# Nanobody edits against an ABM domain-containing protein

The target is an ABM domain-containing protein from Sphingomonadales.

Target sequence: MQNLVFVRFFPKEGAFDRVKAILETMVENTRTEPGCLVYDLYEVKDPEGNGGVLGLVEQYRDDAALLAHREYQYYKDYRATIMDYLRAPIEVNLLNPIDVR

Starting nanobody, numbered sequentially along the chain: QVQLQESGGGLVQAGGSLRLSCAASGRGHRMIFMGWYRQAPGKERELVATIFSDGGTDYADSVRGRFTIARDNAKNTVYLQMNSLNPEDTAVYYCNAVMLNLRTGGVKNYWGQGTQVTVSS

Computed backbone of the complex, before any changes:
């Protein structure tokens, strides 16, 4: 079963670009993982175009690949470092497919 | 290991200028961003200025137009030029760096020891 993950980050006031810079390193690192199918970074905007939230769309080959992702030292380092720049916990949503192409 | 060394603090009259520097040592590391925070007595540490690896900068509203952050790419050193200083700028200034370890891919926060800036009226 493919693991699709939606993640949102809520930077502190003035920290958007610092959070983005940290996440860009994770994009590079995670895309080298054999079990990673998708690891894409987005700005999340409301309908008026106001931003301030970063989002990841992640997809892994299986549950084992997702677990392996979380065992890399660079994953642990980024989680510890990025928390200093966030005003709220990282929001993680795991999606099981129901009707996907 | 990454070490940060700050210099350039001191005592200055209001309206004067100071230049802080922060040198990052650490072979095999690349800057993601560096900058300064400051902490006045009895207050929380606040962001002053940030410079990113692509040269982009950001400033606290209280210092915009008076302070300029710049990087010497050849020396992995960041400078904060502080002009038109006033007594409210008095604080300990801390260098901050977020660095990528090129060997491991890890990204970590580093802090300097702090340098005192005192602005007399």
């Amino acid at each position: 079963m493919q693991n699709l993950v939606f993640v949102r980050f809520f930077p502190k006031e003035g920290a958007f670009d610092r959070v983005k810079a940290i996440l860009e390193t994770m994009v590079e690192n995670t895309r080298t993982e054999p079990g990673c199918l998708v690891y894409d970074l987005y700005e999340v905007k409301d309908p008026e175009g106001n931003g301030g939230v970063l989002g990841l769309v992640e997809q892994y080959r299986d549950d084992a690949a997702l677990l392996a992702h979380r065992e890399y030292q660079y994953y642990k380092d980024y989680r510890a470092t990025i928390m200093d720049y966030l005003r709220a916990p990282i929001e993680v949503n795991l999606l099981n497919p129901i009707d996907v192409r | 290991q990454v070490q940060l060394q700050e210099s350039g603090g001191g005592l200055v009259q209001a309206g004067g200028s100071l230049r802080l520097s922060c040198a990052a040592s650490g072979r095999g590391h690349r800057m993601i961003f560096m900058g300064w925070y400051r902490q006045a007595p009895g207050k929380e540490r606040e962001l002053v200025a940030t410079i990113f690896s692509d040269g982009g900068t950001d400033y606290a509203d209280s210092v915009r137009g008076r302070f300029t952050i710049a990087r010497d790419n050849a020396k992995n050193t960041v400078y904060l030029q502080m002009n038109s200083l006033n007594p409210e700028d008095t604080a300990v200034y801390y260098c901050n760096a977020v660095m990528l370890n090129l060997r491991t891919g890890g990204v970590k926060n580093y802090w300097g020891q702090g340098t005192q800036v005192t602005v007399s009226s």

All structures and outcomes here are computed predictions, and none comes from an experiment.

## CDR2 and CDR3 contacts

The starting design is the first reference, and its Asp58, in CDR2, only grazes Gly14 in a target loop. What is the net effect on binding of changing aspartate 58 to serine?

A net gain is predicted, and this variant becomes the reference. Ser58 makes no lasting contact with the target, but in CDR3, Val98 now rests against target Thr81, and Val107 against target Tyr78 and Thr81. Removing a marginal charge may let the nanobody settle more closely, although the contacts do not show how.

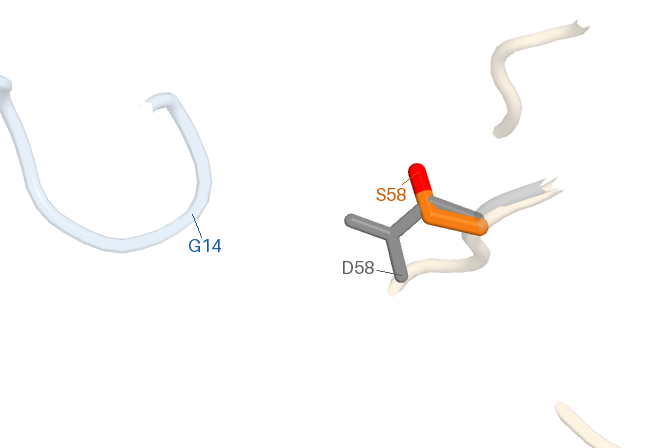
Aspartate 58 to serine near target Gly14, with the old side chain in gray, the new one in orange and the target's residues in blue. Dashes in these pictures mark polar contacts in a single prediction; the discussion ignores those that don't recur across predictions.

The binder's Asn109, in CDR3, hydrogen-bonds to target Asp84 and Tyr85 and lies against that tyrosine. How would binding shift with the edit asparagine 109 to phenylalanine?

It would likely weaken sharply, so the reference stands. No reliable binding arrangement emerges for this variant. A phenyl ring cannot replace the amide's hydrogen bonds, and its bulk may also be hard to accommodate.

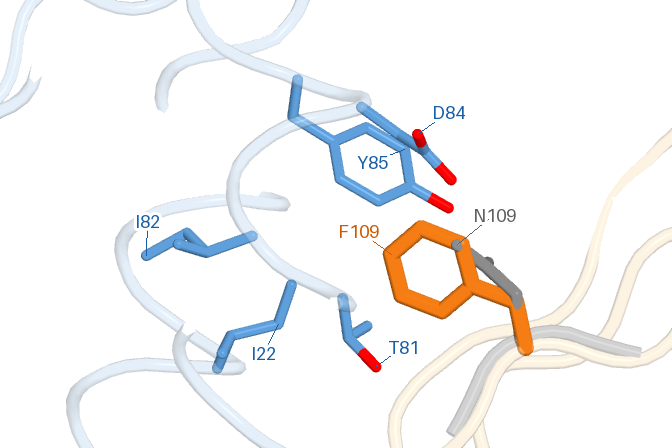
Asparagine 109 to phenylalanine, overlaid on the earlier design's pose, with target Ile22, Thr81, Ile82, Asp84 and Tyr85.

## CDR1 and CDR3 against the target's helices

The binder's Phe33, in CDR1, nestles among target Arg18, Ala21, Ile22 and Tyr85. Is changing phenylalanine 33 to tyrosine likely to harm binding?

Yes, severe harm is predicted, and the edit is dropped. The variant cannot be placed on the target with confidence. Tyrosine adds only a hydroxyl, which suggests that this largely nonpolar pocket lacks either room or a partner for a polar group.

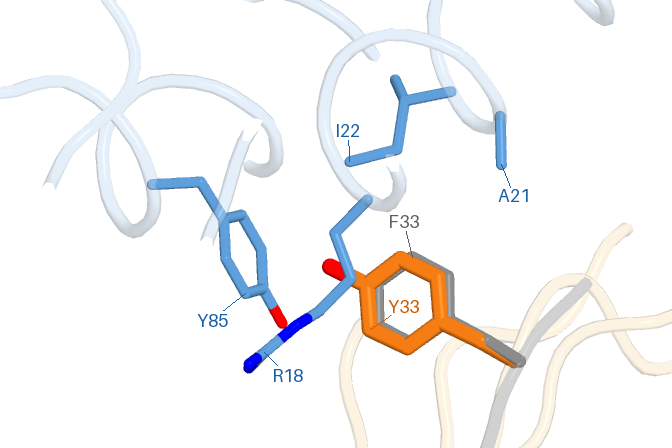
Phenylalanine 33 to tyrosine, overlaid on the earlier design's pose, with target Arg18, Ala21, Ile22 and Tyr85.

Suppose the same ring, between target Arg18, Ala21, Ile22 and Tyr85, is replaced by the edit phenylalanine 33 to asparagine. What happens to binding?

It probably weakens greatly, and Phe33 stays. Again the complex has no dependable geometry. Asparagine is smaller than phenylalanine and tyrosine is larger, but both add polarity, so the pocket seems to prefer a wholly nonpolar side chain that fills it.

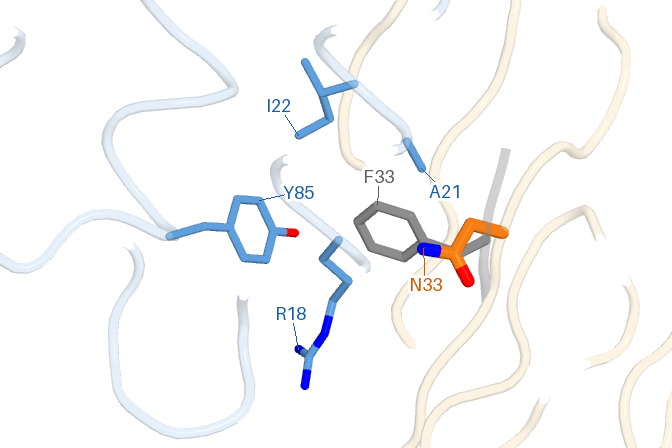
Phenylalanine 33 to asparagine, overlaid on the earlier design's pose, with target Arg18, Ala21, Ile22 and Tyr85.

In CDR3, the binder's Val98 leans on target Thr81 and Tyr85. What is the net effect of changing valine 98 to glutamine?

A large loss in binding is expected, leaving the reference as it is. The variant's position on the target is uncertain. A compact, nonpolar valine plausibly suits the threonine methyl and tyrosine ring better than a long side chain whose amide needs hydrogen-bond partners.

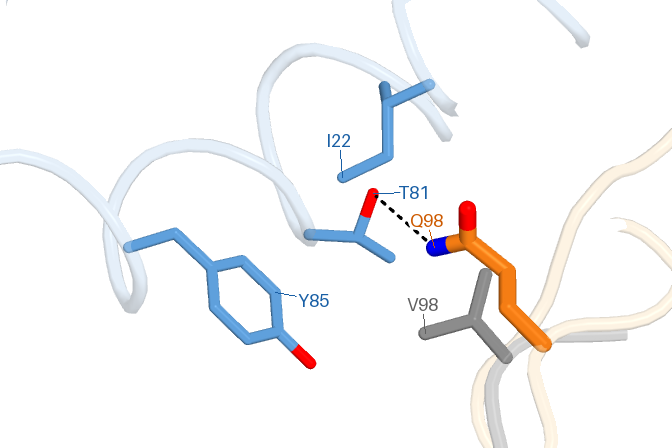
Valine 98 to glutamine, with target Ile22, Thr81 and Tyr85.

The reference still has Asn109, hydrogen-bonded to target Asp84 and Tyr85. How would binding shift with the edit asparagine 109 to alanine?

It would probably fall steeply, so Asn109 is retained. Ala109 merely brushes target Thr81 and Tyr85. The binder's Phe33 also loses contact with target Ala21, and its Val107 no longer rests on target Tyr78 and Thr81. Since both a large and a small nonpolar replacement fare badly, the amide's hydrogen bonding probably helps seat the wider interface.

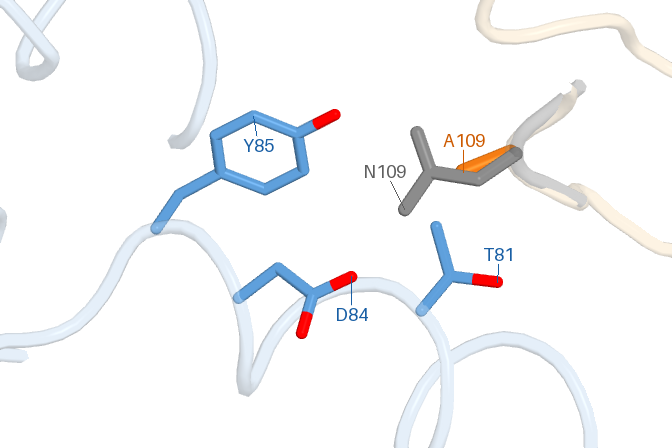
Asparagine 109 to alanine, with target Thr81, Asp84 and Tyr85.

The binder's Ile32, in CDR1, sits against Ala21 and Thr25 on a target helix. Is changing isoleucine 32 to valine likely to be harmful?

No, it is predicted to benefit binding, and the variant becomes the reference, carrying Ser58 with it. Val32 touches the same target residues, so the contacts do not explain the gain. A branched side chain shorter by one carbon may simply fit more comfortably there.

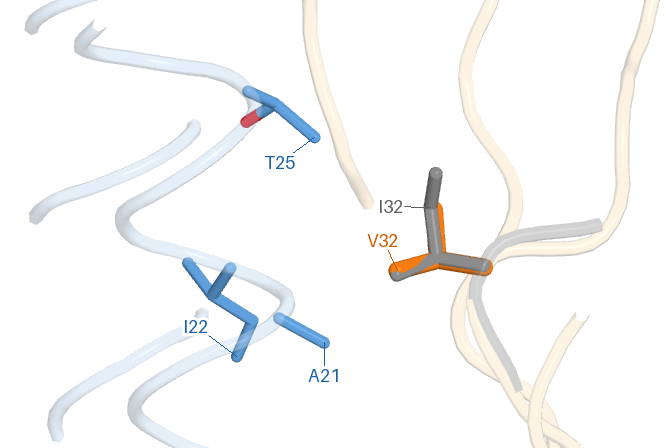
Isoleucine 32 to valine, with target Ala21, Ile22 and Thr25.

With Val32 beside it, the binder's Phe33 still contacts target Arg18, Ala21, Ile22 and Tyr85. Suppose phenylalanine 33 to tyrosine is introduced into this reference. What happens to binding?

It likely weakens drastically, and the edit is set aside. Once more no trustworthy complex emerges. Shortening the neighboring side chain apparently does not make the pocket hospitable to a hydroxyl.

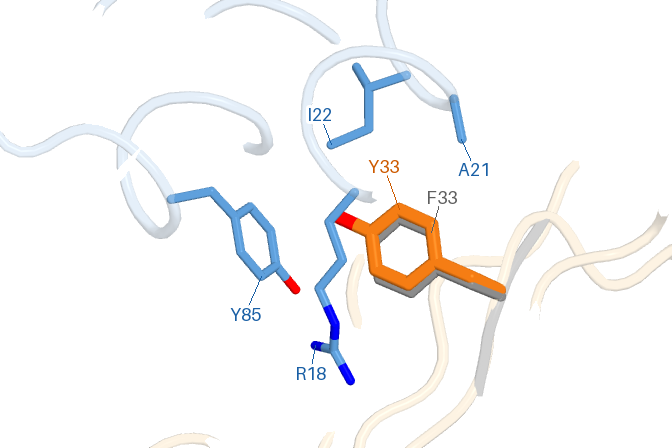
Phenylalanine 33 to tyrosine in the Val32 design, overlaid on the earlier pose, with target Arg18, Ala21, Ile22 and Tyr85.

The binder's Gly106, in CDR3, makes only glancing contact with target Tyr74 and Asp77. What is the net effect of changing glycine 106 to tyrosine?

The prediction is a large loss in binding, so glycine remains. Tyr106 does lie against target Gln73, Tyr74 and Asp77, but the binder's Val107 loses its close fit against target Thr81. The loop may need glycine's small size or flexibility to position Val107, and the added contacts do not appear to compensate.

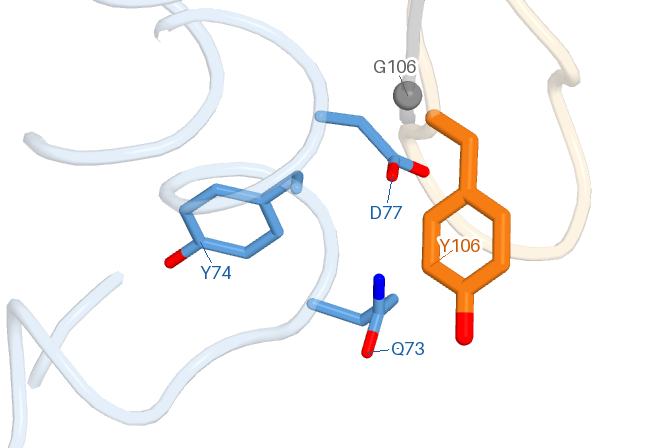
Glycine 106 to tyrosine, with target Gln73, Tyr74 and Asp77.

## Around the target's Arg18

In CDR2, the binder's Phe52 covers target Asp17, Arg18 and Ala21. How would binding shift with the edit phenylalanine 52 to leucine?

It would likely become much weaker, and the reference holds. The variant finds no convincing position on the target. Leucine is also hydrophobic, so the loss suggests a need for the broad, flat ring, which can lie along an arginine side chain.

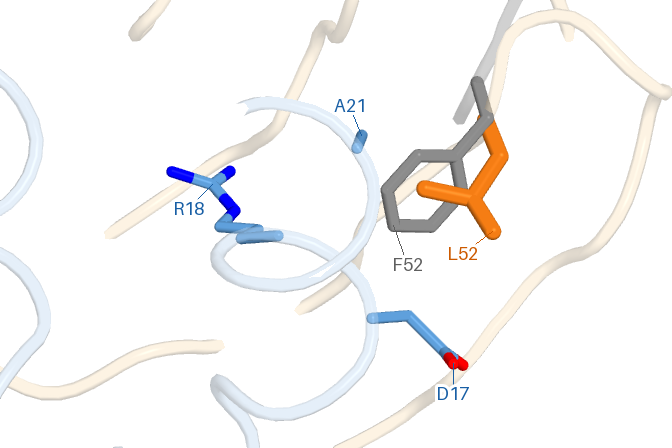
Phenylalanine 52 to leucine, overlaid on the earlier design's pose, with target Asp17, Arg18 and Ala21.

At the base of CDR3, the binder's Asn96 hydrogen-bonds to target Arg18. Is changing asparagine 96 to tryptophan likely to harm binding?

Yes, the predicted harm is large, and the edit is not kept. How this variant would sit on the target is unresolved. Tryptophan removes an oxygen that can accept a hydrogen bond from arginine, and its bulk probably crowds the site.

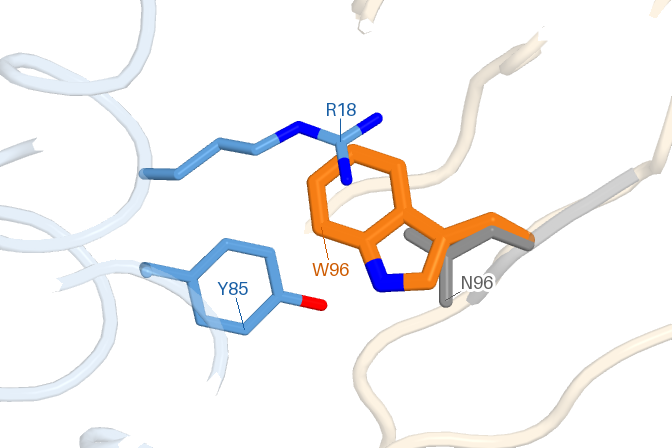
Asparagine 96 to tryptophan, overlaid on the earlier design's pose, with target Arg18 and Tyr85.

Suppose the binder's Asn96, with its hydrogen bond to target Arg18, instead undergoes the edit asparagine 96 to aspartate. What happens to binding?

It likely improves, and this variant, with Ser58, Val32 and Asp96, becomes the reference. The hydrogen bond gives way to a salt bridge with target Arg18. Aspartate keeps nearly the same shape while adding a complementary charge, which seems to outweigh the binder's Asn109 no longer lying snugly against target Tyr85.

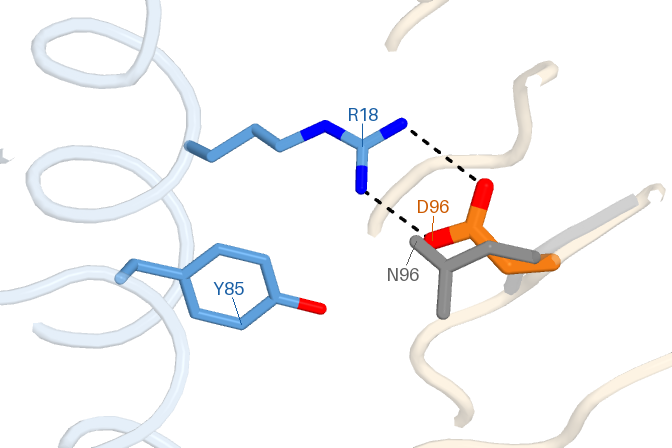
Asparagine 96 to aspartate, with target Arg18 and Tyr85.

The binder's Met34, in CDR1, scarcely reaches target Arg18. What is the net effect of changing methionine 34 to glutamine?

Essentially no effect on binding is predicted, so the reference keeps methionine. Gln34 is just as remote from the arginine. This position usually points into a nanobody's core, which may explain why the interface is indifferent.

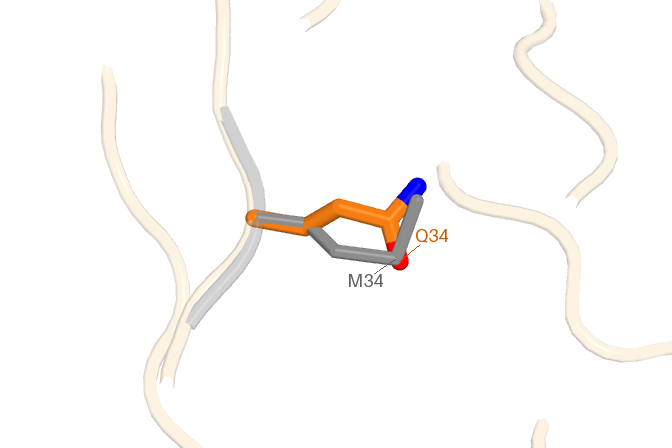
Methionine 34 to glutamine, with no target residue near enough to be drawn.

## Along CDR3

The binder's Lys108 only skims target Asp77 and Thr81. How would binding shift with the edit lysine 108 to arginine?

It would probably not shift, and lysine stays. Arg108 has the same faint contacts and forms no salt bridge with target Asp77. Exchanging one long, positive side chain for another seems to matter little in such a loosely engaged position.

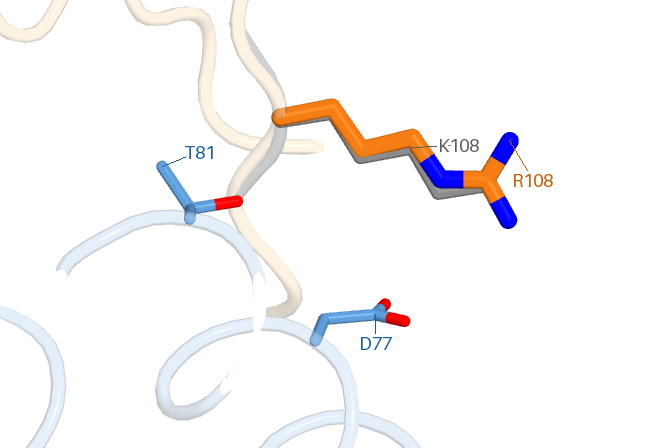
Lysine 108 to arginine, with target Asp77 and Thr81.

The binder's Gly105 hydrogen-bonds through its backbone to target Asn29. Is changing glycine 105 to serine likely to be harmful?

No, it is predicted to be about neutral, and the reference is unchanged. Ser105 keeps the backbone bond and adds contact with target Tyr74. The useful interaction probably belongs to the main chain, which serine supplies equally well.

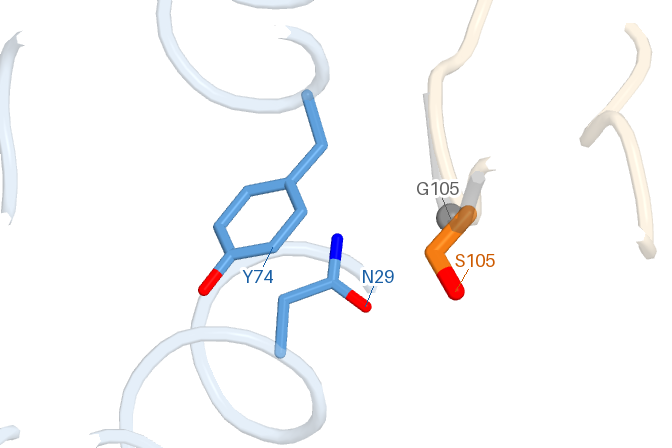
Glycine 105 to serine, with target Asn29 and Tyr74.

Suppose the binder's Gly105, with its backbone bond to target Asn29, takes the edit glycine 105 to tyrosine. What happens to binding?

Probably little changes, so Gly105 remains. Tyr105 also preserves the backbone bond and rests against target Tyr74. There appears to be room here for small and large side chains alike, but touching that tyrosine brings no predicted advantage.

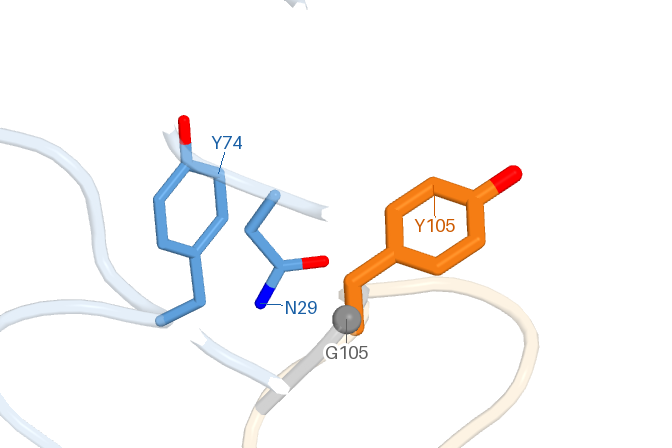
Glycine 105 to tyrosine, with target Asn29 and Tyr74.

The binder's Asp96 forms a salt bridge with target Arg18. What is the net effect of changing aspartate 96 to glycine?

A large loss in binding is predicted, and aspartate is retained. The variant has no well-defined placement on the target. Glycine, like tryptophan, offers the arginine no side-chain oxygen. Taken together, the variants suggest that this position needs a compact hydrogen-bond acceptor, preferably a negatively charged one.

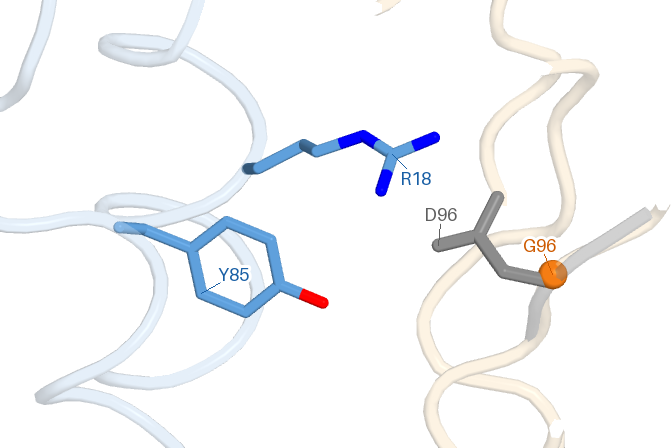
Aspartate 96 to glycine, overlaid on the earlier design's pose, with target Arg18 and Tyr85.

## The complete interface

The best design overall carries aspartate 58 to serine, isoleucine 32 to valine and asparagine 96 to aspartate. It is predicted to bind far better than the starting nanobody, and its interface is modelled with confidence.

Final sequence: QVQLQESGGGLVQAGGSLRLSCAASGRGHRMVFMGWYRQAPGKERELVATIFSDGGTSYADSVRGRFTIARDNAKNTVYLQMNSLNPEDTAVYYCDAVMLNLRTGGVKNYWGQGTQVTVSS

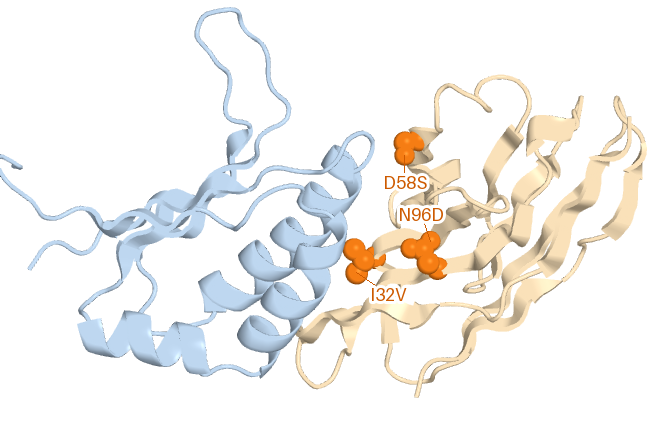
The whole final complex, with the target in pale blue, the binder in pale orange and the side chains that differ from the start as orange spheres.

The predictions favor a binder built around target Arg18. The binder's Asp96 pairs with its charge, Thr50 hydrogen-bonds to it, and Phe33, Leu47 and Phe52 surround it. Position 96 does best with aspartate, position 52 with an aromatic ring, and position 33 with phenylalanine, which also reaches target Ala21, Ile22 and Tyr85.

Nearby, compact nonpolar side chains are favored: the binder's Val32 against target Ala21 and Thr25, and its Val98 against target Thr81 and Tyr85. The binder's Val107 lies on target Thr25, Tyr78 and Thr81, though no variant tests it directly. Polar links complete the interface, from the binder's Asn109 to target Tyr85, from its backbone at 105 and 107 to target Asn29 and Thr81 respectively, and from its Arg30, also untested, to target Glu28.

On the binder, serine is preferred to aspartate at 58, while positions 34, 105 and 108 tolerate the replacements tried. The predictions argue against added polarity at 33 or 98, leucine at 52, nonpolar replacements at 109, a bulky ring at 106, and any edit at 96 that leaves target Arg18 without its partner.